Nanobody substitutions against an archaeal thioredoxin

A phenylalanine at the end of the last helix is the landmark of this site on the thiol reductase thioredoxin of an Archaeoglobales archaeon. Near it lie a β-strand with an available backbone edge, the helix's glutamates and a short, lysine-bearing tail. The binder is a nanobody. All structures and binding effects described here come from computation, and none has been measured in a laboratory.

Target sequence: MIELNKENFDETISNGIVLVDFYSKQCGKCKLIEPILDDLSTKFNVKFAKLNVRENREIARRYGIIGLPVLILFENGKVLGKLKPKSDKEVKEFIESFLKS

Starting nanobody sequence: QVQLVETGGGLVQAGGSLRLSCVASGGTSSIRRMGWFRQAPGKERDFVAGISWSGGSTYYQDSVKGRFTISRDNAKNTVYLQMNSLKPEDTAVYYCKAVDLIDPRTGWVSFVWGRGTLVTVSS

Residues are numbered sequentially along each chain, not by an antibody scheme. The landmark is target Phe98, and the starting nanobody rests Arg33 of CDR1 and Val99 of CDR3 against it. CDR3 also runs along the target strand at Lys82, CDR2 meets the tail from Leu99 to Ser101, and framework residues lie against the helix around Glu93. Each design is made from the best so far, called the incumbent, and is compared with it.

Design 1. The first substitution is glycine 55 to glutamate, in CDR2, where the glycine has no lasting contact with the target. The design ranks better and becomes the incumbent. Glu55 forms a salt bridge with target Lys100, while the nanobody's Ser57 slips from its packing against that lysine. The gain probably comes from placing a negative charge within reach of the lysine's amine.

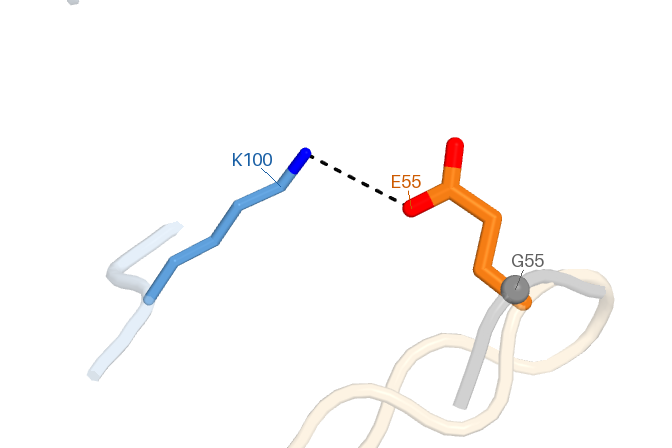
Glycine 55 to glutamate beside target Lys100, with the old residue in gray, the new one in orange and the target in blue. Dashes in these pictures mark polar contacts in a single prediction; the description keeps to bonds found in a majority of the models.

Design 2. In CDR3, which leans on target Phe98 through this position, valine 99 is changed to proline. The result ranks far worse, and the valine stays. No reliable bound arrangement emerges, so there are no new contacts to examine. Proline is also nonpolar, but it lacks a backbone NH and restricts the chain's angles, which may distort the base of the loop.

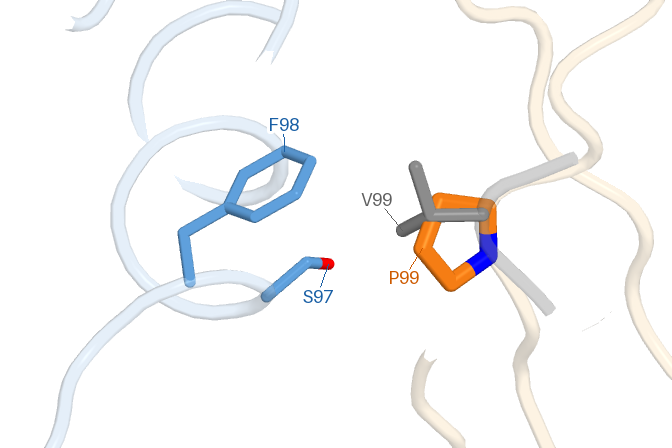
Valine 99 to proline, with target Ser97 and Phe98.

Design 3. This design changes glycine 107 to lysine in CDR3, where the glycine makes a backbone-to-backbone hydrogen bond with target Lys82. The ranking is essentially unchanged, and the substitution is not kept. Lys107 preserves the hydrogen bond and adds packing against target Val79. There is evidently room for a side chain, though the benefit of that packing may be offset by bringing a positive charge to a strand that already carries lysines.

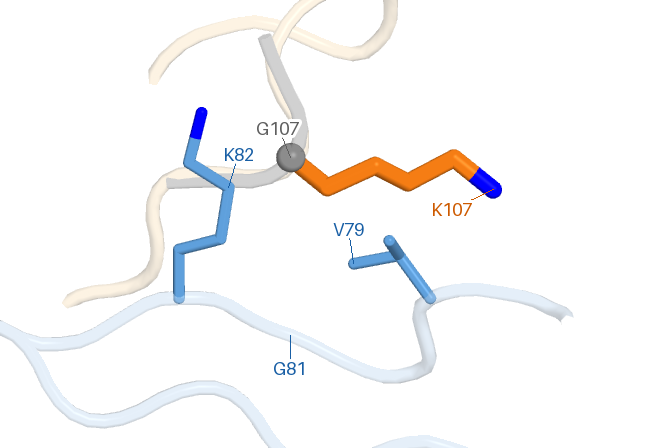
Glycine 107 to lysine, with target Val79, Gly81 and Lys82.

Design 4. The substitution phenylalanine 111 to tryptophan enlarges a CDR3 ring that sits against target Leu83, Glu90 and Phe94, between strand and helix. It is predicted to weaken binding and is dropped. Trp111 touches the same residues. In the framework, Glu44 loses contact with target Lys89, and Asp46 regains a salt bridge with target Lys92 that the starting design had. The larger ring may shift how the nanobody sits on the helix, but the contacts give no clear explanation for the loss.

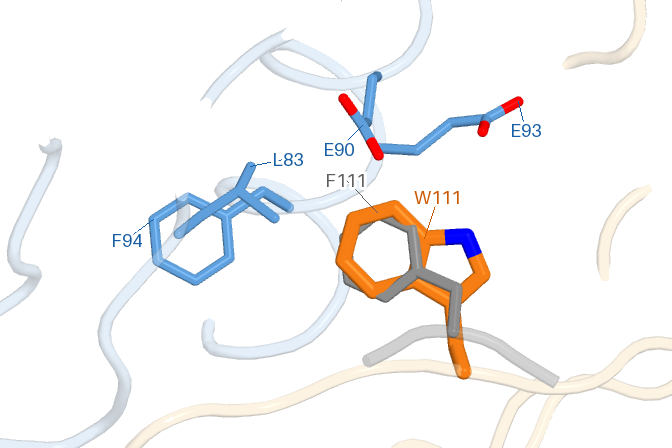
Phenylalanine 111 to tryptophan among target Leu83, Glu90, Glu93 and Phe94.

Design 5. Two CDR3 substitutions come together, glycine 107 to arginine and phenylalanine 111 to glycine. The glycine bonds to the backbone of target Lys82, and the phenylalanine packs against target Leu83, Glu90 and Phe94. The pair ranks far worse and is discarded, with no dependable model of the complex. Removing the ring would leave a hydrophobic patch uncovered, a plausible cause given that position 107 tolerates lysine. Neither substitution is tested alone, however.

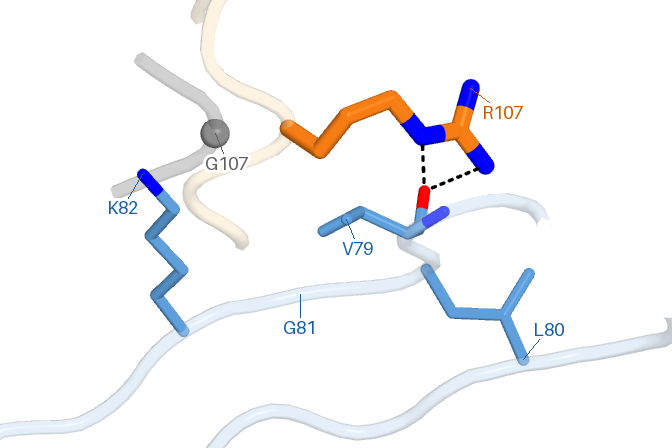
Glycine 107 to arginine, with the target stretch from Val79 to Lys82.

Design 6. Here arginine 33 to tyrosine in CDR1 accompanies lysine 97 to aspartate at the start of CDR3. The arginine lies against target Phe98, near the like charge of target Lys100. The lysine hydrogen-bonds to the backbone of target Glu93 and to target Ser97. Predicted binding is much weaker, so both original residues remain. The nanobody's placement becomes uncertain. Aspartate cannot donate the lysine's hydrogen bonds and brings negative charge toward an acidic helix, but its effect cannot be separated from the tyrosine's.

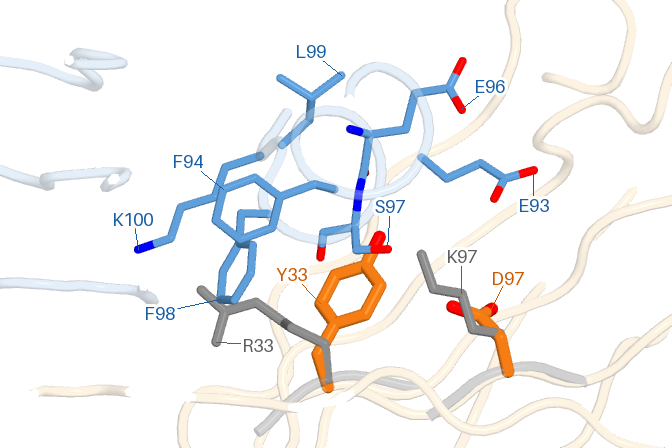
Arginine 33 to tyrosine and lysine 97 to aspartate, overlaid on the incumbent's pose, with target Glu93, Phe94 and Glu96 through Lys100.

Design 7. In CDR2, serine 54 to glutamate is paired with serine 57 to tryptophan. Ser54 has no regular partner on the target, and Ser57 only grazes target Lys100. This combination is predicted to strengthen binding and takes over as the incumbent. Trp57 packs against Lys100, Glu54 makes no persistent contact, and the salt bridge from Glu55 disappears, although that glutamate is retained. An indole suits the long hydrocarbon stem of a lysine, which makes Trp57 the likelier source of the gain. Glu54 could still help through longer-range attraction, so the credit belongs to the pair.

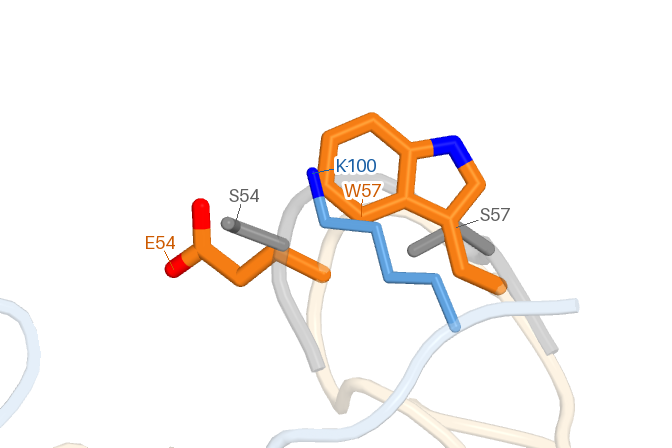
Serine 57 to tryptophan and serine 54 to glutamate, with target Lys100.

Design 8. A single substitution, lysine 97 to tyrosine, replaces the CDR3 amine that hydrogen-bonds to target Ser97 and the backbone of target Glu93. The design ranks far worse, and the lysine is kept. Tyr97 packs against Ser97 but makes neither hydrogen bond. The nanobody's Phe111 also moves, leaving target Leu83 and Glu90 and touching Ser97. The bulky ring appears both to give up a polar anchor and to disturb the neighboring packing.

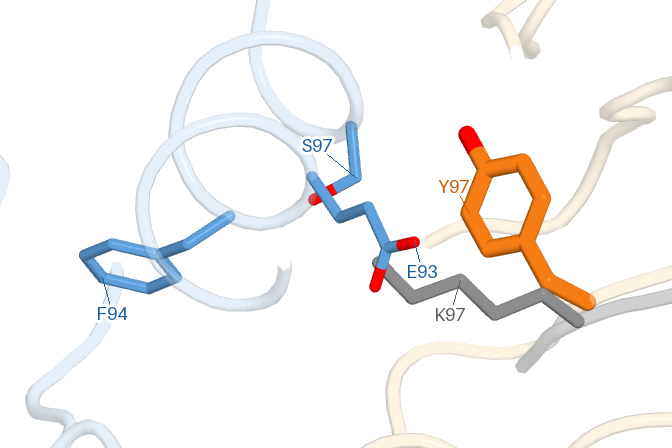
Lysine 97 to tyrosine, with target Glu93, Phe94 and Ser97.

Design 9. This design combines tyrosine 59 to asparagine in CDR2 with threonine 106 to arginine in CDR3. The tyrosine covers target Leu99 and Lys100, while the threonine has a backbone hydrogen bond with target Lys82. Together they are predicted to weaken binding sharply, and neither is carried forward. The complex cannot be modelled with confidence. Asparagine offers much less surface to the tail, and arginine adds positive charge near Lys82, so either could be responsible.

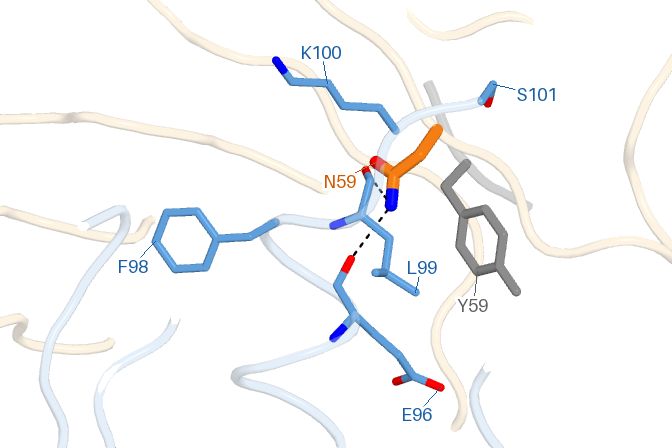
Tyrosine 59 to asparagine, with target Glu96 and Phe98 through Ser101.

Design 10. Tyrosine 59 to tryptophan and valine 99 to methionine enlarge two nanobody side chains, the first resting on target Leu99 and Lys100 and the second on target Phe98. The design ranks far below the incumbent and is set aside. It yields no trustworthy pose. Both substitutions preserve the broad chemistry, which suggests that shape matters at one or both positions, without showing which.

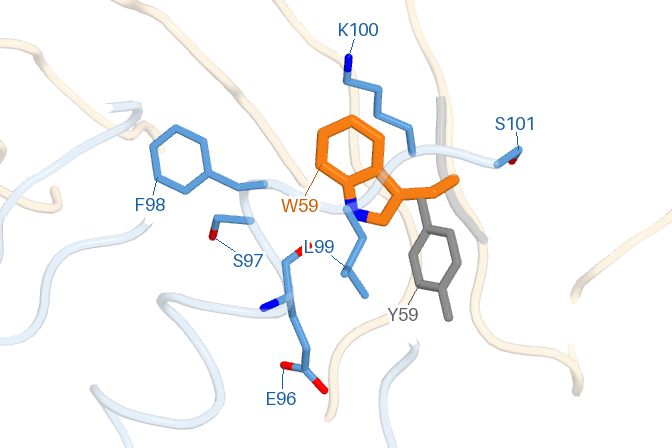
Tyrosine 59 to tryptophan, overlaid on the incumbent's pose, with target Glu96 through Ser101.

Design 11. Within CDR3, lysine 97 to histidine is made alongside valine 109 to glutamate. Lys97 bonds to target Glu93 and Ser97, and Val109 pairs its backbone with that of target Lys82. Binding is predicted to be far weaker, and the incumbent stands. No well-defined complex is obtained. Histidine is shorter than lysine and mostly uncharged, while glutamate would put a charge near target Leu83 and Phe94. Both are plausible liabilities, and this design does not distinguish them.

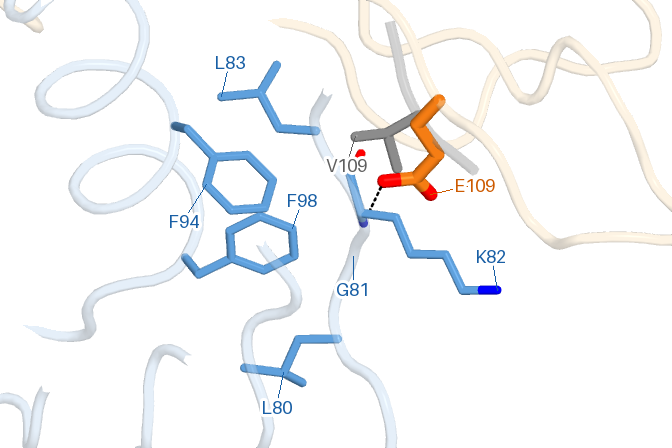
Valine 109 to glutamate, with target Leu80 through Leu83, Phe94 and Phe98.

Design 12. The only substitution is arginine 33 to methionine, at the CDR1 position that packs against target Phe98. It ranks far worse and is not adopted. The prediction no longer settles on a bound position. Methionine keeps a long, flexible side chain, so the loss points to the guanidinium group, which can make a cation–π interaction with an aromatic ring. That role is an inference, since the incumbent shows only packing.

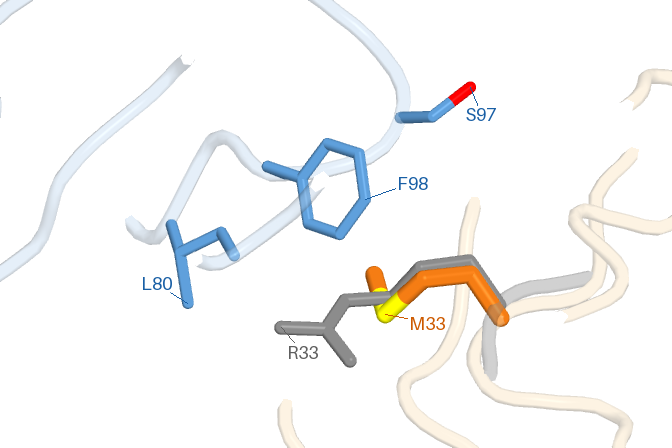
Arginine 33 to methionine, with target Leu80, Ser97 and Phe98.

Design 13. Next, arginine 33 to tryptophan puts an aromatic side chain in place of the same contact with target Phe98. This too ranks far worse, leaving Arg33 in place. With no credible pose, there is no evidence of ring stacking. Since neither a flexible nor an aromatic hydrophobe replaces arginine, its charge and shape probably matter more than nonpolar surface alone.

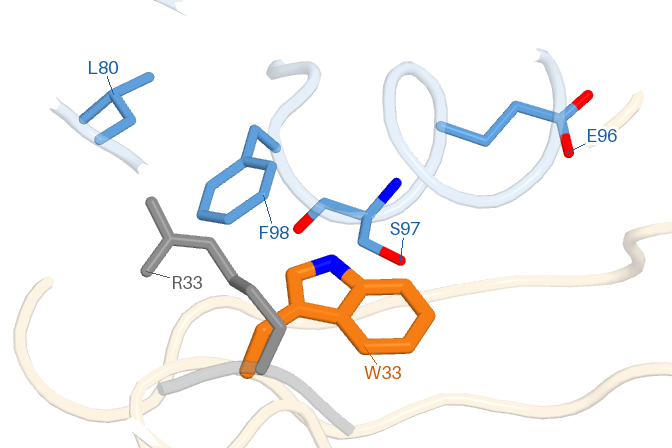
Arginine 33 to tryptophan, with target Leu80, Glu96, Ser97 and Phe98.

Design 14. In CDR2, threonine 58 to lysine alters a residue hydrogen-bonded to target Ser101, both backbone to backbone and through a further bond involving the main chain. The substitution is predicted to weaken binding greatly and is rejected. Lys58 keeps the backbone pairing but loses the additional bond. The compact, β-branched threonine may hold this stretch in a shape that fits the tail, and lysine also adds positive charge near target Lys100.

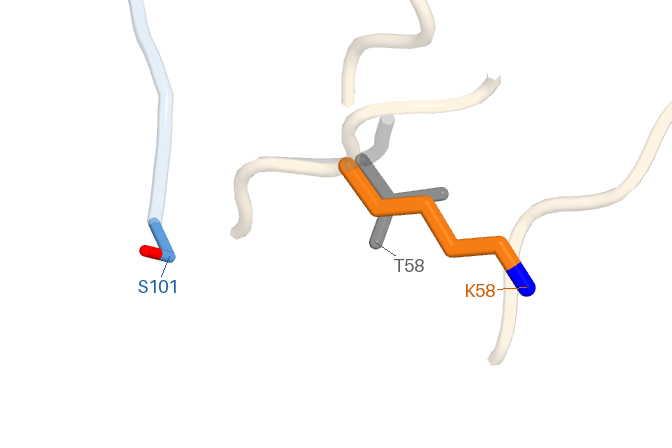
Threonine 58 to lysine beside target Ser101.

Design 15. Valine 99 to proline returns, now with glycine 107 to proline. In the incumbent, these CDR3 residues respectively touch target Phe98 and bond to the backbone of target Lys82. The design ranks far worse and goes no further. Its binding mode is unresolved. Proline at 107 would lack an NH for strand pairing, but Pro99 alone already produced a large loss in design 2, so little can be learned about position 107.

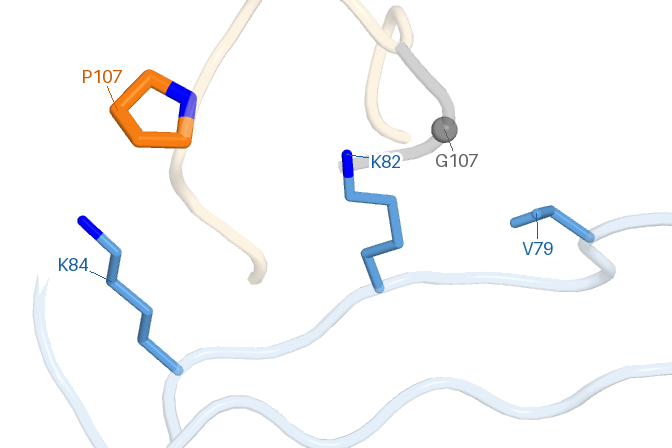
Glycine 107 to proline, overlaid on the incumbent's pose, with target Val79, Lys82 and Lys84.

Design 16. The substitution glycine 107 to phenylalanine adds a ring to the CDR3 position that pairs with the backbone of target Lys82. It ranks better and becomes the incumbent. Phe107 keeps the hydrogen bond and packs against target Val79, while the nanobody's Phe111 loses a contact with target Glu93. Lysine reached the same valine on an earlier incumbent without a gain, so the advantage probably lies in covering it with an uncharged, hydrophobic side chain.

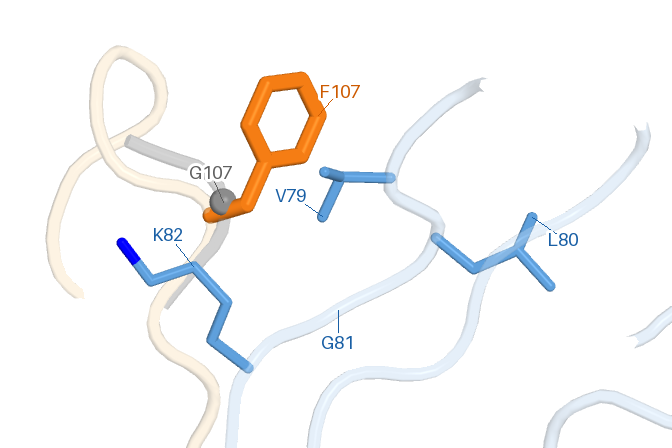
Glycine 107 to phenylalanine, with target Val79, Leu80, Gly81 and Lys82.

Design 16 is the best overall. It carries Glu54, Glu55, Trp57 and Phe107, ranks far better than the starting nanobody and has a confidently predicted interface.

Final nanobody sequence: QVQLVETGGGLVQAGGSLRLSCVASGGTSSIRRMGWFRQAPGKERDFVAGISWEEGWTYYQDSVKGRFTISRDNAKNTVYLQMNSLKPEDTAVYYCKAVDLIDPRTFWVSFVWGRGTLVTVSS

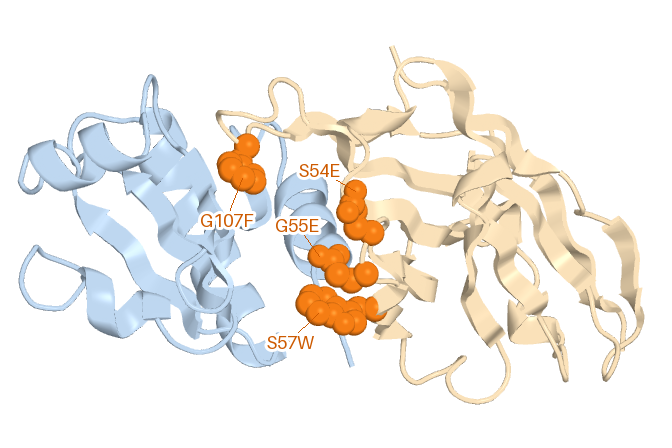
The final complex, with the target in pale blue, the nanobody in pale orange and the side chains that differ from the start as orange spheres.

Along the target strand, the predictions favor a CDR3 that hydrogen-bonds to Lys82 through the backbone at positions 106, 107 and 109, with hydrophobic side chains around that pairing. Phe107 covers target Val79, Trp108 lies against target Val70 and Lys82 through Lys84, and Val109 and Phe111 meet target Leu83 and Phe94. At 111, phenylalanine is preferred to the larger tryptophan.

On the helix, the predictions favor Arg33 and Val99 against target Phe98, and the hydrogen-bonding amine of Lys97 at target Glu93 and Ser97. Framework Arg45 forms a salt bridge with Glu93, while Phe37, Phe47 and Trp113 pack against the helix, though none of these framework positions is varied. At the tail, the favored arrangement has Trp57 and Tyr59 against target Lys100 and Thr58 bonded to target Ser101, with acidic residues nearby in CDR2.

The substitutions to avoid, on these predictions, are hydrophobic replacements for Arg33, tyrosine at 97, proline at 99 and lysine at 58. Changes at 59, 106 and 109 lose only as parts of pairs, so their individual tolerance remains open. The predicted gains come from building on small glycine and serine positions at the rim while leaving the established side-chain contacts at the center intact.